# Shaping a minibinder for a Jejuia pallidilutea aldolase

The binder covers a group of strands, with their neighbouring helices and loops, on 2,4-dihydroxyhept-2-ene-1,7-dioic acid aldolase from Jejuia pallidilutea.

The target sequence, possibly one domain of the enzyme: MSIGSWLTIPHQAVIEILSTAGFEWLTIDMEHSPISIETIMNLIGHIQGNNMQALVRVSKNEEVPIKRVLDAGADGVIVPMIRNKEEAIQAVNYVKYPPKGKRGVGLNRAQKYGTAFNTYQKWLEHEVVVIAQIEHIDAVNNLEDIFSVEGIDGIIVGPYDLSASMGYPGEYDRDDVNAALKRFMRLPKN

The starting 63-residue minibinder: GPPYYILPKKGKRFVNVDIDDDEPVLYSDDDDDDDDEEDEKLLKKAKKVAKKARKLIDKFFGR

Computed backbone of the complex, before any changes:
Amino acid sequence: MSIGSWLTIPHQAVIEILSTAGFEWLTIDMEHSPISIETIMNLIGHIQGNNMQALVRVSKNEEVPIKRVLDAGADGVIVPMIRNKEEAIQAVNYVKYPPKGKRGVGLNRAQKYGTAFNTYQKWLEHEVVVIAQIEHIDAVNNLEDIFSVEGIDGIIVGPYDLSASMGYPGEYDRDDVNAALKRFMRLPKN
Amino acid sequence: GPPYYILPKKGKRFVNVDIDDDEPVLYSDDDDDDDDEEDEKLLKKAKKVAKKARKLIDKFFGR
């Protein structure tokens, strides 16, 4: 799973068109879009039906937004505004079932309404994708700690929001903003 | 706008492709020359996918 994009026009026709281009994943944006959970579930199904993995950027690092998209069948989540290790651990806790997390168990599309719960449980333990979105200067200062969290599979940079958190929205030519962005080119070793 | 950079843990690769931008970027801390060749192949494939996607989308929307 390496080449993907954002599904900016959340429609079945676009998913089918993009599936022929060679994408391996598409991301549905729930954070900055008025898209309903019912529409997200349908789009997840269309992405997966076209042999791509479906990621969802959830609206917030909270139990309900995360578990609803996972129960709808998402292959992974992008969790916005992760600033430190504790928040990264919280995101993983909202994704995984006990004892590895704190997510409440539901039987919905992801679990094939109960007929595939044991399969889903094993998949969730090892295969779910959890991406921390880095968009605050505190997160840049805590990158190594955030990336060290078991269950975090990667990070994503929001360069505009990062620069805004530094007081310089969109000013990417500034030395201090540029230095913060360059920290991602030197991600911590395991 | 949407985030442009997904930086996986070492040994995994994610390339986010913006359909309106033909120049995808791979961000990794890469001091190994062998990884440079693999990254170039991935970026070349990502450019082909971006170009094809833009052409298909433009055709669909009549652009």

Every structure and every effect on binding here comes from computation rather than experiment. The starting design cannot be placed reliably on the target. Each trial alters the parent sequence, meaning the best design so far, and is compared with it.

1. What do Y4N and N16L, in the binder's first and second strands, do? The variant is predicted to bind more tightly and becomes the parent sequence. A definite pose appears, with N4 against target I156 and L16 against target S5, W6 and W25. Leucine plausibly suits those tryptophans better than polar asparagine does, though neither substitution is tested alone.

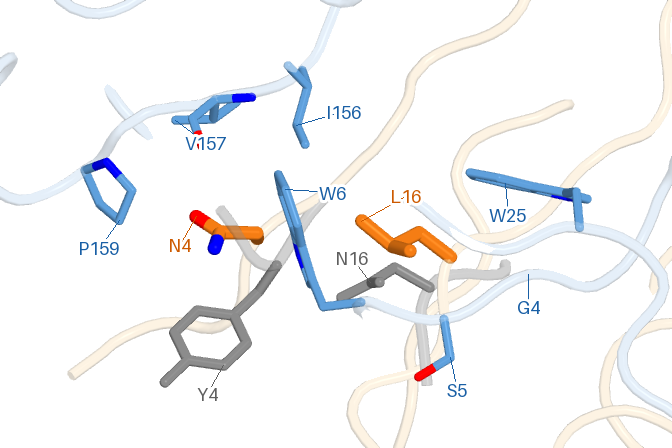
Y4N and N16L near target W6, W25 and I156, with old side chains gray, new ones orange and target residues blue. Throughout, dashed lines are the polar contacts of just the one model drawn; the text goes by what most predictions agree on, which may be fewer bonds.

2. How do K10R in a loop and L42P in the helix fare? Predicted binding is weaker, so both are dropped. In the parent sequence K10 grazes target K189 and L42 rests on target I3, whereas the variant has no reliable placement. Proline may disrupt the helix, but its effect cannot be separated from arginine's.

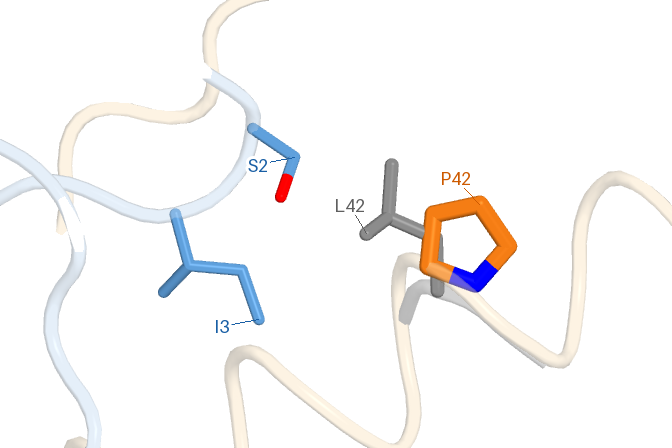
L42P near target S2 and I3, with the variant laid onto the parent's pose.

3. What follows from L7R in the first strand and Y27F in a loop? This design is predicted to bind more tightly, and both carry forward. R7 keeps leucine's backbone hydrogen bond with target I155 and adds bonds to the backbone of target F184, M185 and L187. F27 meets target F184 as well as M185. Either gain could outweigh the contacts lost with target I156 and I9.

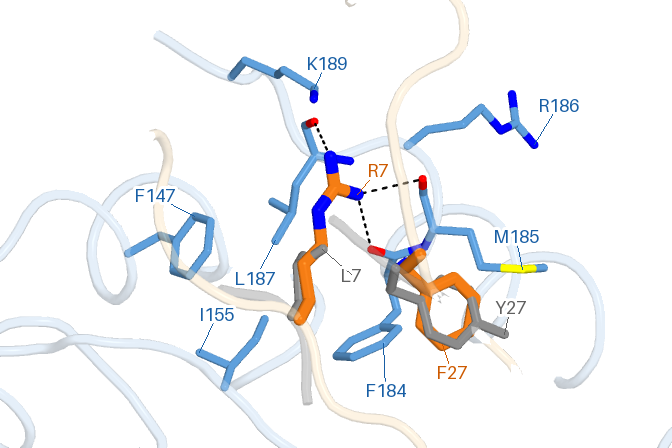
L7R and Y27F beside target I155, F184, M185 and L187.

4. What happens with I6T and F14E, one in each strand? The variant is predicted to bind far more weakly and is discarded. I6 normally lies against target W25 and I156, and F14 against target M1, S2 and I131, but now no dependable pose emerges. Polar or charged groups probably suit these largely hydrophobic patches poorly.

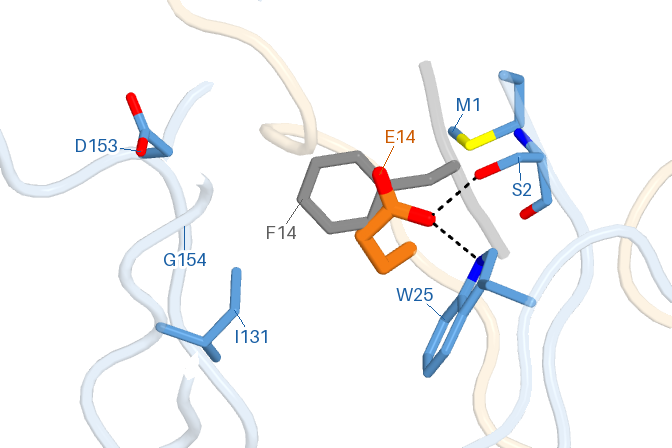
F14E near target M1, S2 and I131.

5. Where do Y5E in the first strand and A46I in the helix lead? They lead to weaker predicted binding, and the parent sequence stands. E5 keeps the backbone bond with target V157 but loses tyrosine's packing against target V157, P159 and F184. I46, although larger than alanine, only brushes target I3. Either loss may matter.

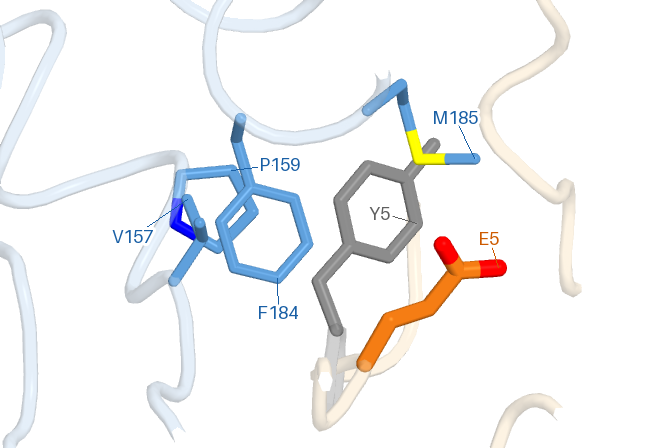
Y5E beside target V157, P159 and F184.

6. And F27M in a loop, with A46V in the helix? This pair is predicted to bind more weakly and is left behind. M27 holds target M185 but lets go of F184, while V46 has less contact with target I3 than alanine has. Position 46 may prefer a small residue, although neither branched replacement is tried alone.

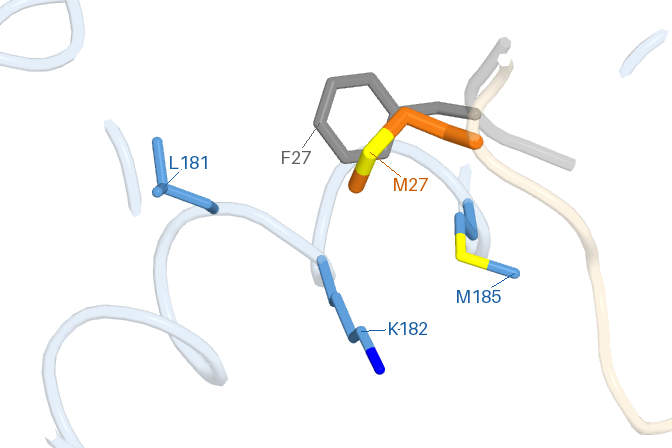
F27M near target K182 and M185, with the old binder laid onto the new pose.

7. What comes of R7M in the first strand and F60W in the helix? Modelled binding weakens, so neither is kept. M7 still lies against target F184 and L187 but lacks arginine's hydrogen bonds to the backbone there. W60 meets target A13 and I17 just as phenylalanine does, which makes the missing bonds the likelier cause.

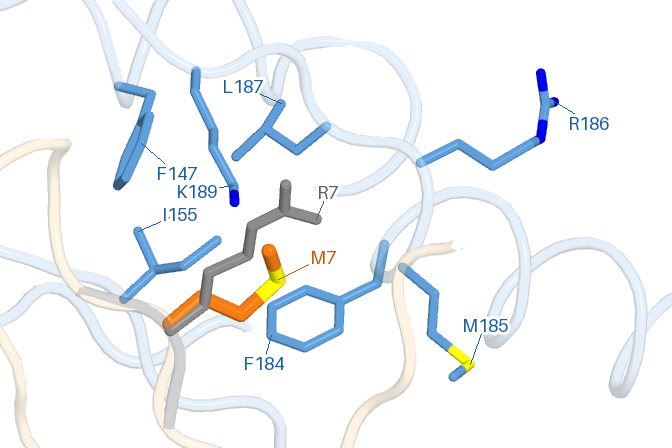
R7M among target I155, F184, M185 and L187.

8. How does the design respond to P8G in the first strand and F61E in the helix? It is predicted to bind about as tightly, and the parent sequence stays. Like proline, G8 only skims target F147, D153 and G154. E61 gives up contact with target V14, which may matter little or be offset by new packing elsewhere.

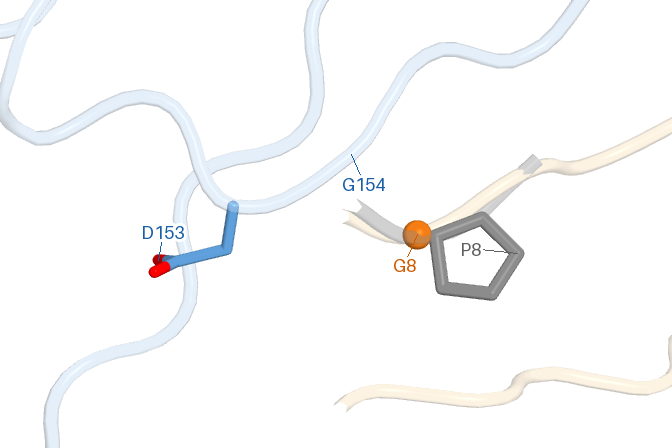
P8G beside target D153 and G154.

9. What about the second-strand neighbours L16E and V17I? Predicted binding is far weaker, and the pair is rejected. The parent's L16 sits against target S5, W6 and W25, while V17 bonds with target G4 and S5 and touches F23. The variant cannot be placed with confidence, perhaps because burying a charge beside the tryptophans is costly.

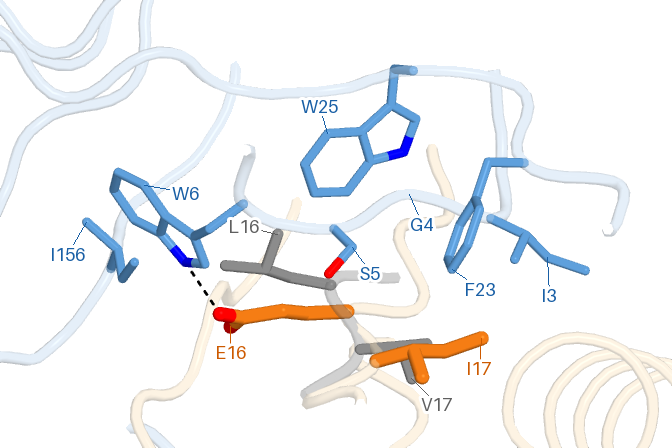
L16E and V17I near target G4, W6, F23 and W25.

10. What is the effect of K10Y in a loop and F60V in the helix? The variant is expected to bind more weakly and is set aside. Y10 trades lysine's packing against target K189 for glancing contacts nearby. The shorter V60 keeps target I17 but no longer reaches A13. Thinner packing at either site could be responsible.

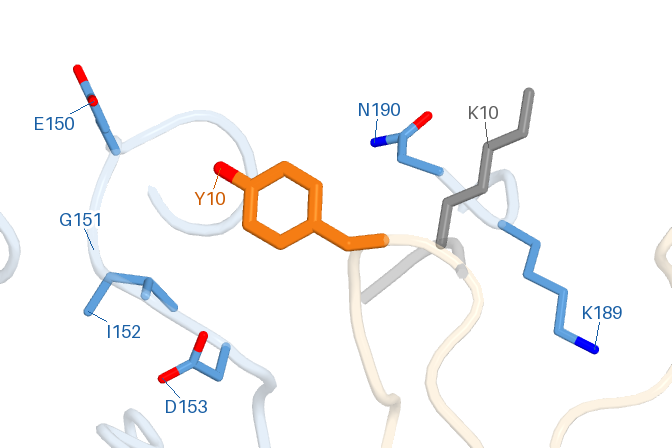
K10Y near target I152, D153, K189 and N190.

11. How do L16V in the second strand and L56Q in the helix compare with the two leucines? Computed binding is weaker, so the leucines remain. V16 retains target W25 but loses S5 and W6, and polar Q56 hardly meets target I17, where leucine rests. Both sites appear to reward a hydrophobic side chain with enough reach.

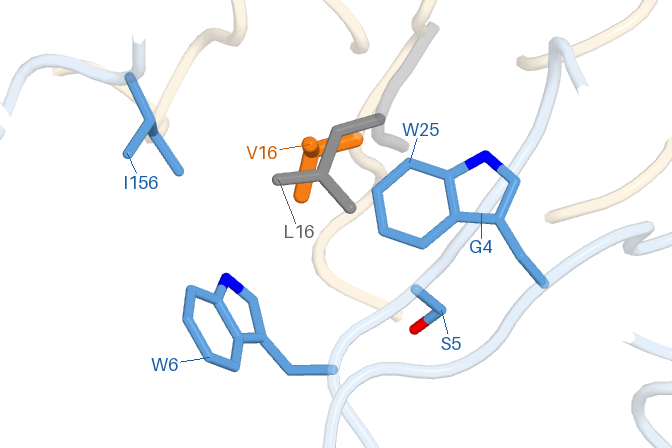
L16V beside target S5, W6 and W25.

12. What if P8M in the first strand accompanies V17I in the second? The result is predicted to bind more tightly and becomes the parent sequence. M8 settles against target I131 and D153, where proline offers little. Binder I17 keeps valine's contacts and adds a backbone bond with target W6, though binder K12 loses its salt bridge to target D153. Since V17I is accommodated here, L16E is the likelier problem in trial 9.

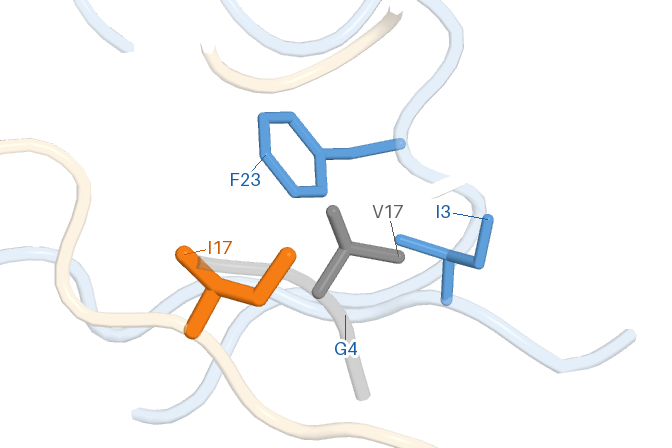
V17I near target I3, G4 and F23.

13. What do F14G in the second strand and V49A and F61L in the helix bring? Together they give tighter predicted binding, and all three carry forward. Local contacts do not explain this: G14 largely withdraws from target M1, S2 and W25, A49 keeps target A21 and F23 but loses G22, and L61 leaves target V14. The binder may instead seat better overall, as L16 gains target I156, L26 gains target P159, and K45 forms a salt bridge with target E24.

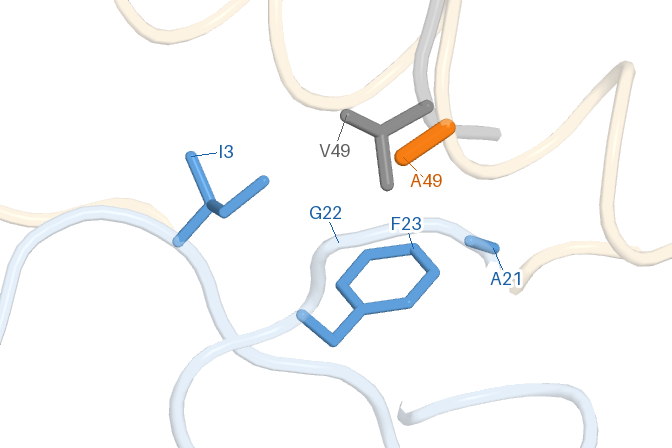
V49A beside target A21, G22 and F23.

14. How do I19V in a loop and D34E in the helix turn out? Predicted binding is about the same, and neither is adopted. Valine covers target L18 and F23 as isoleucine does, and neither acidic residue at position 34 has a lasting contact with the target.

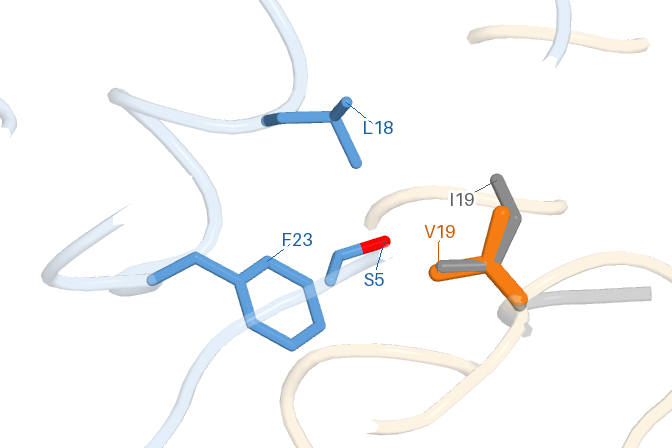
I19V beside target L18 and F23.

15. What happens when G1S and P3I alter the binder's opening loop? The variant is predicted to bind much like the parent sequence, which is retained. Position 1 still lacks a steady partner, and position 3 still only grazes target V157 and P159. New salt bridges from binder D29 and D31 to target R186 bring no evident net benefit.

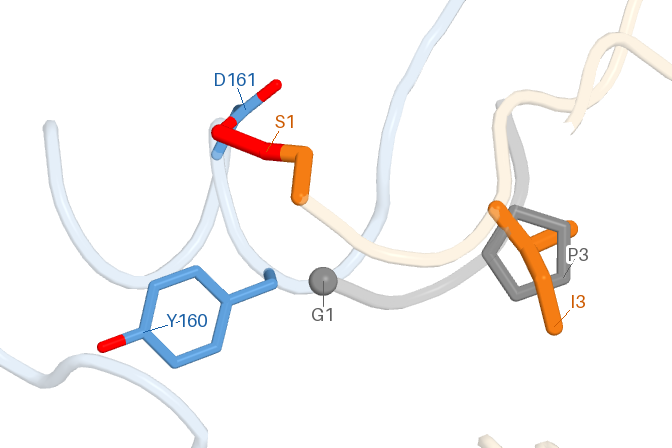
G1S and P3I with target Y160 and D161.

16. Where do G11Y and L16F, both in the second strand, take the design? It is predicted to bind far more weakly, and both are dropped. F16 touches the same target residues as leucine, and Y11 merely brushes target M1, so these contacts offer little explanation. Added bulk at either position may shift the binder, consistent with L26 losing target P159 and Y172.

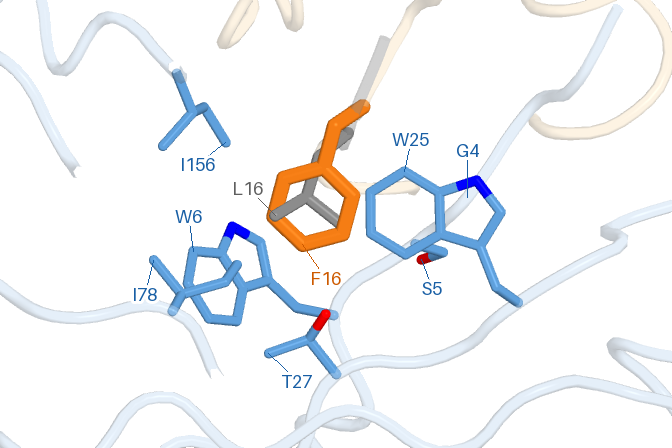
L16F among target W6, W25, T27 and I156.

17. What results from P3V in the opening loop and L42N in the helix? Modelled binding is essentially unchanged, so the parent sequence stays. V3 skims target V157 and P159 as proline does, and N42 preserves leucine's contact with target S2. Position 42 therefore seems not to need a hydrophobic side chain in this design.

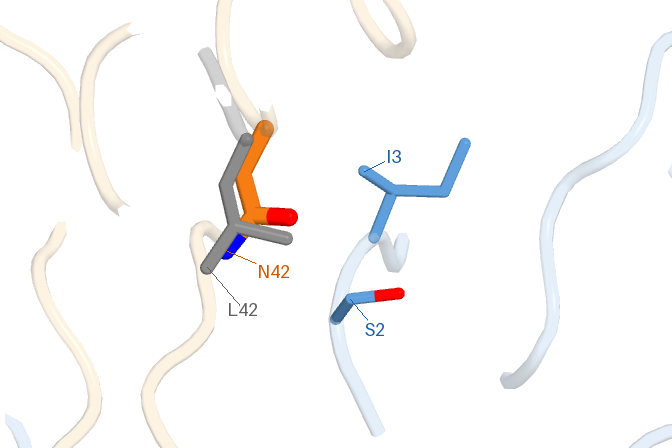
L42N beside target S2 and I3.

The best design comes from trial 13 and is predicted to bind far more tightly than the start, in a confidently modelled complex. It carries Y4N, L7R, P8M, F14G, N16L, V17I, Y27F, V49A and F61L.

Its sequence: GPPNYIRMKKGKRGVLIDIDDDEPVLFSDDDDDDDDEEDEKLLKKAKKAAKKARKLIDKFLGR

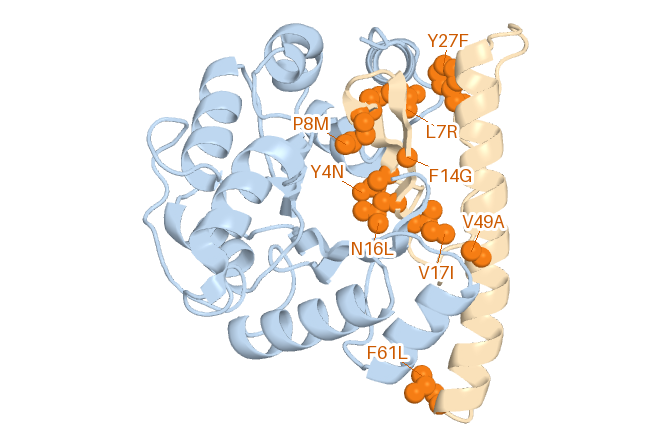
The whole final complex, with the target pale blue, the binder pale orange and side chains that differ from the start as orange spheres.

The predictions favor a binder that pairs two strands with the target's backbone. Binder Y5, R7 and K9 bond with target V157, I155 and D153, while binder V15 and I17 bond with target S2, G4 and W6. At position 16, facing target W6 and W25, designs with leucine fare better than those with polar, charged, shorter or bulkier residues. At position 7 the favored designs carry arginine, which can donate hydrogen bonds to the backbone around target M185.

Hydrophobic packing completes the modelled interface: Y5, I6 and M8 on the first strand, F27 in a loop, and L56 and F60 on the helix, with small alanines at 46 and 49. Positions 1, 3, 19 and 34 tolerate the substitutions tried, and 14 and 61 need no aromatic ring. The predictions argue against glutamate at 5, 14 or 16, threonine at 6 and proline at 42. Because every trial combines substitutions, each of these single-position preferences remains an inference.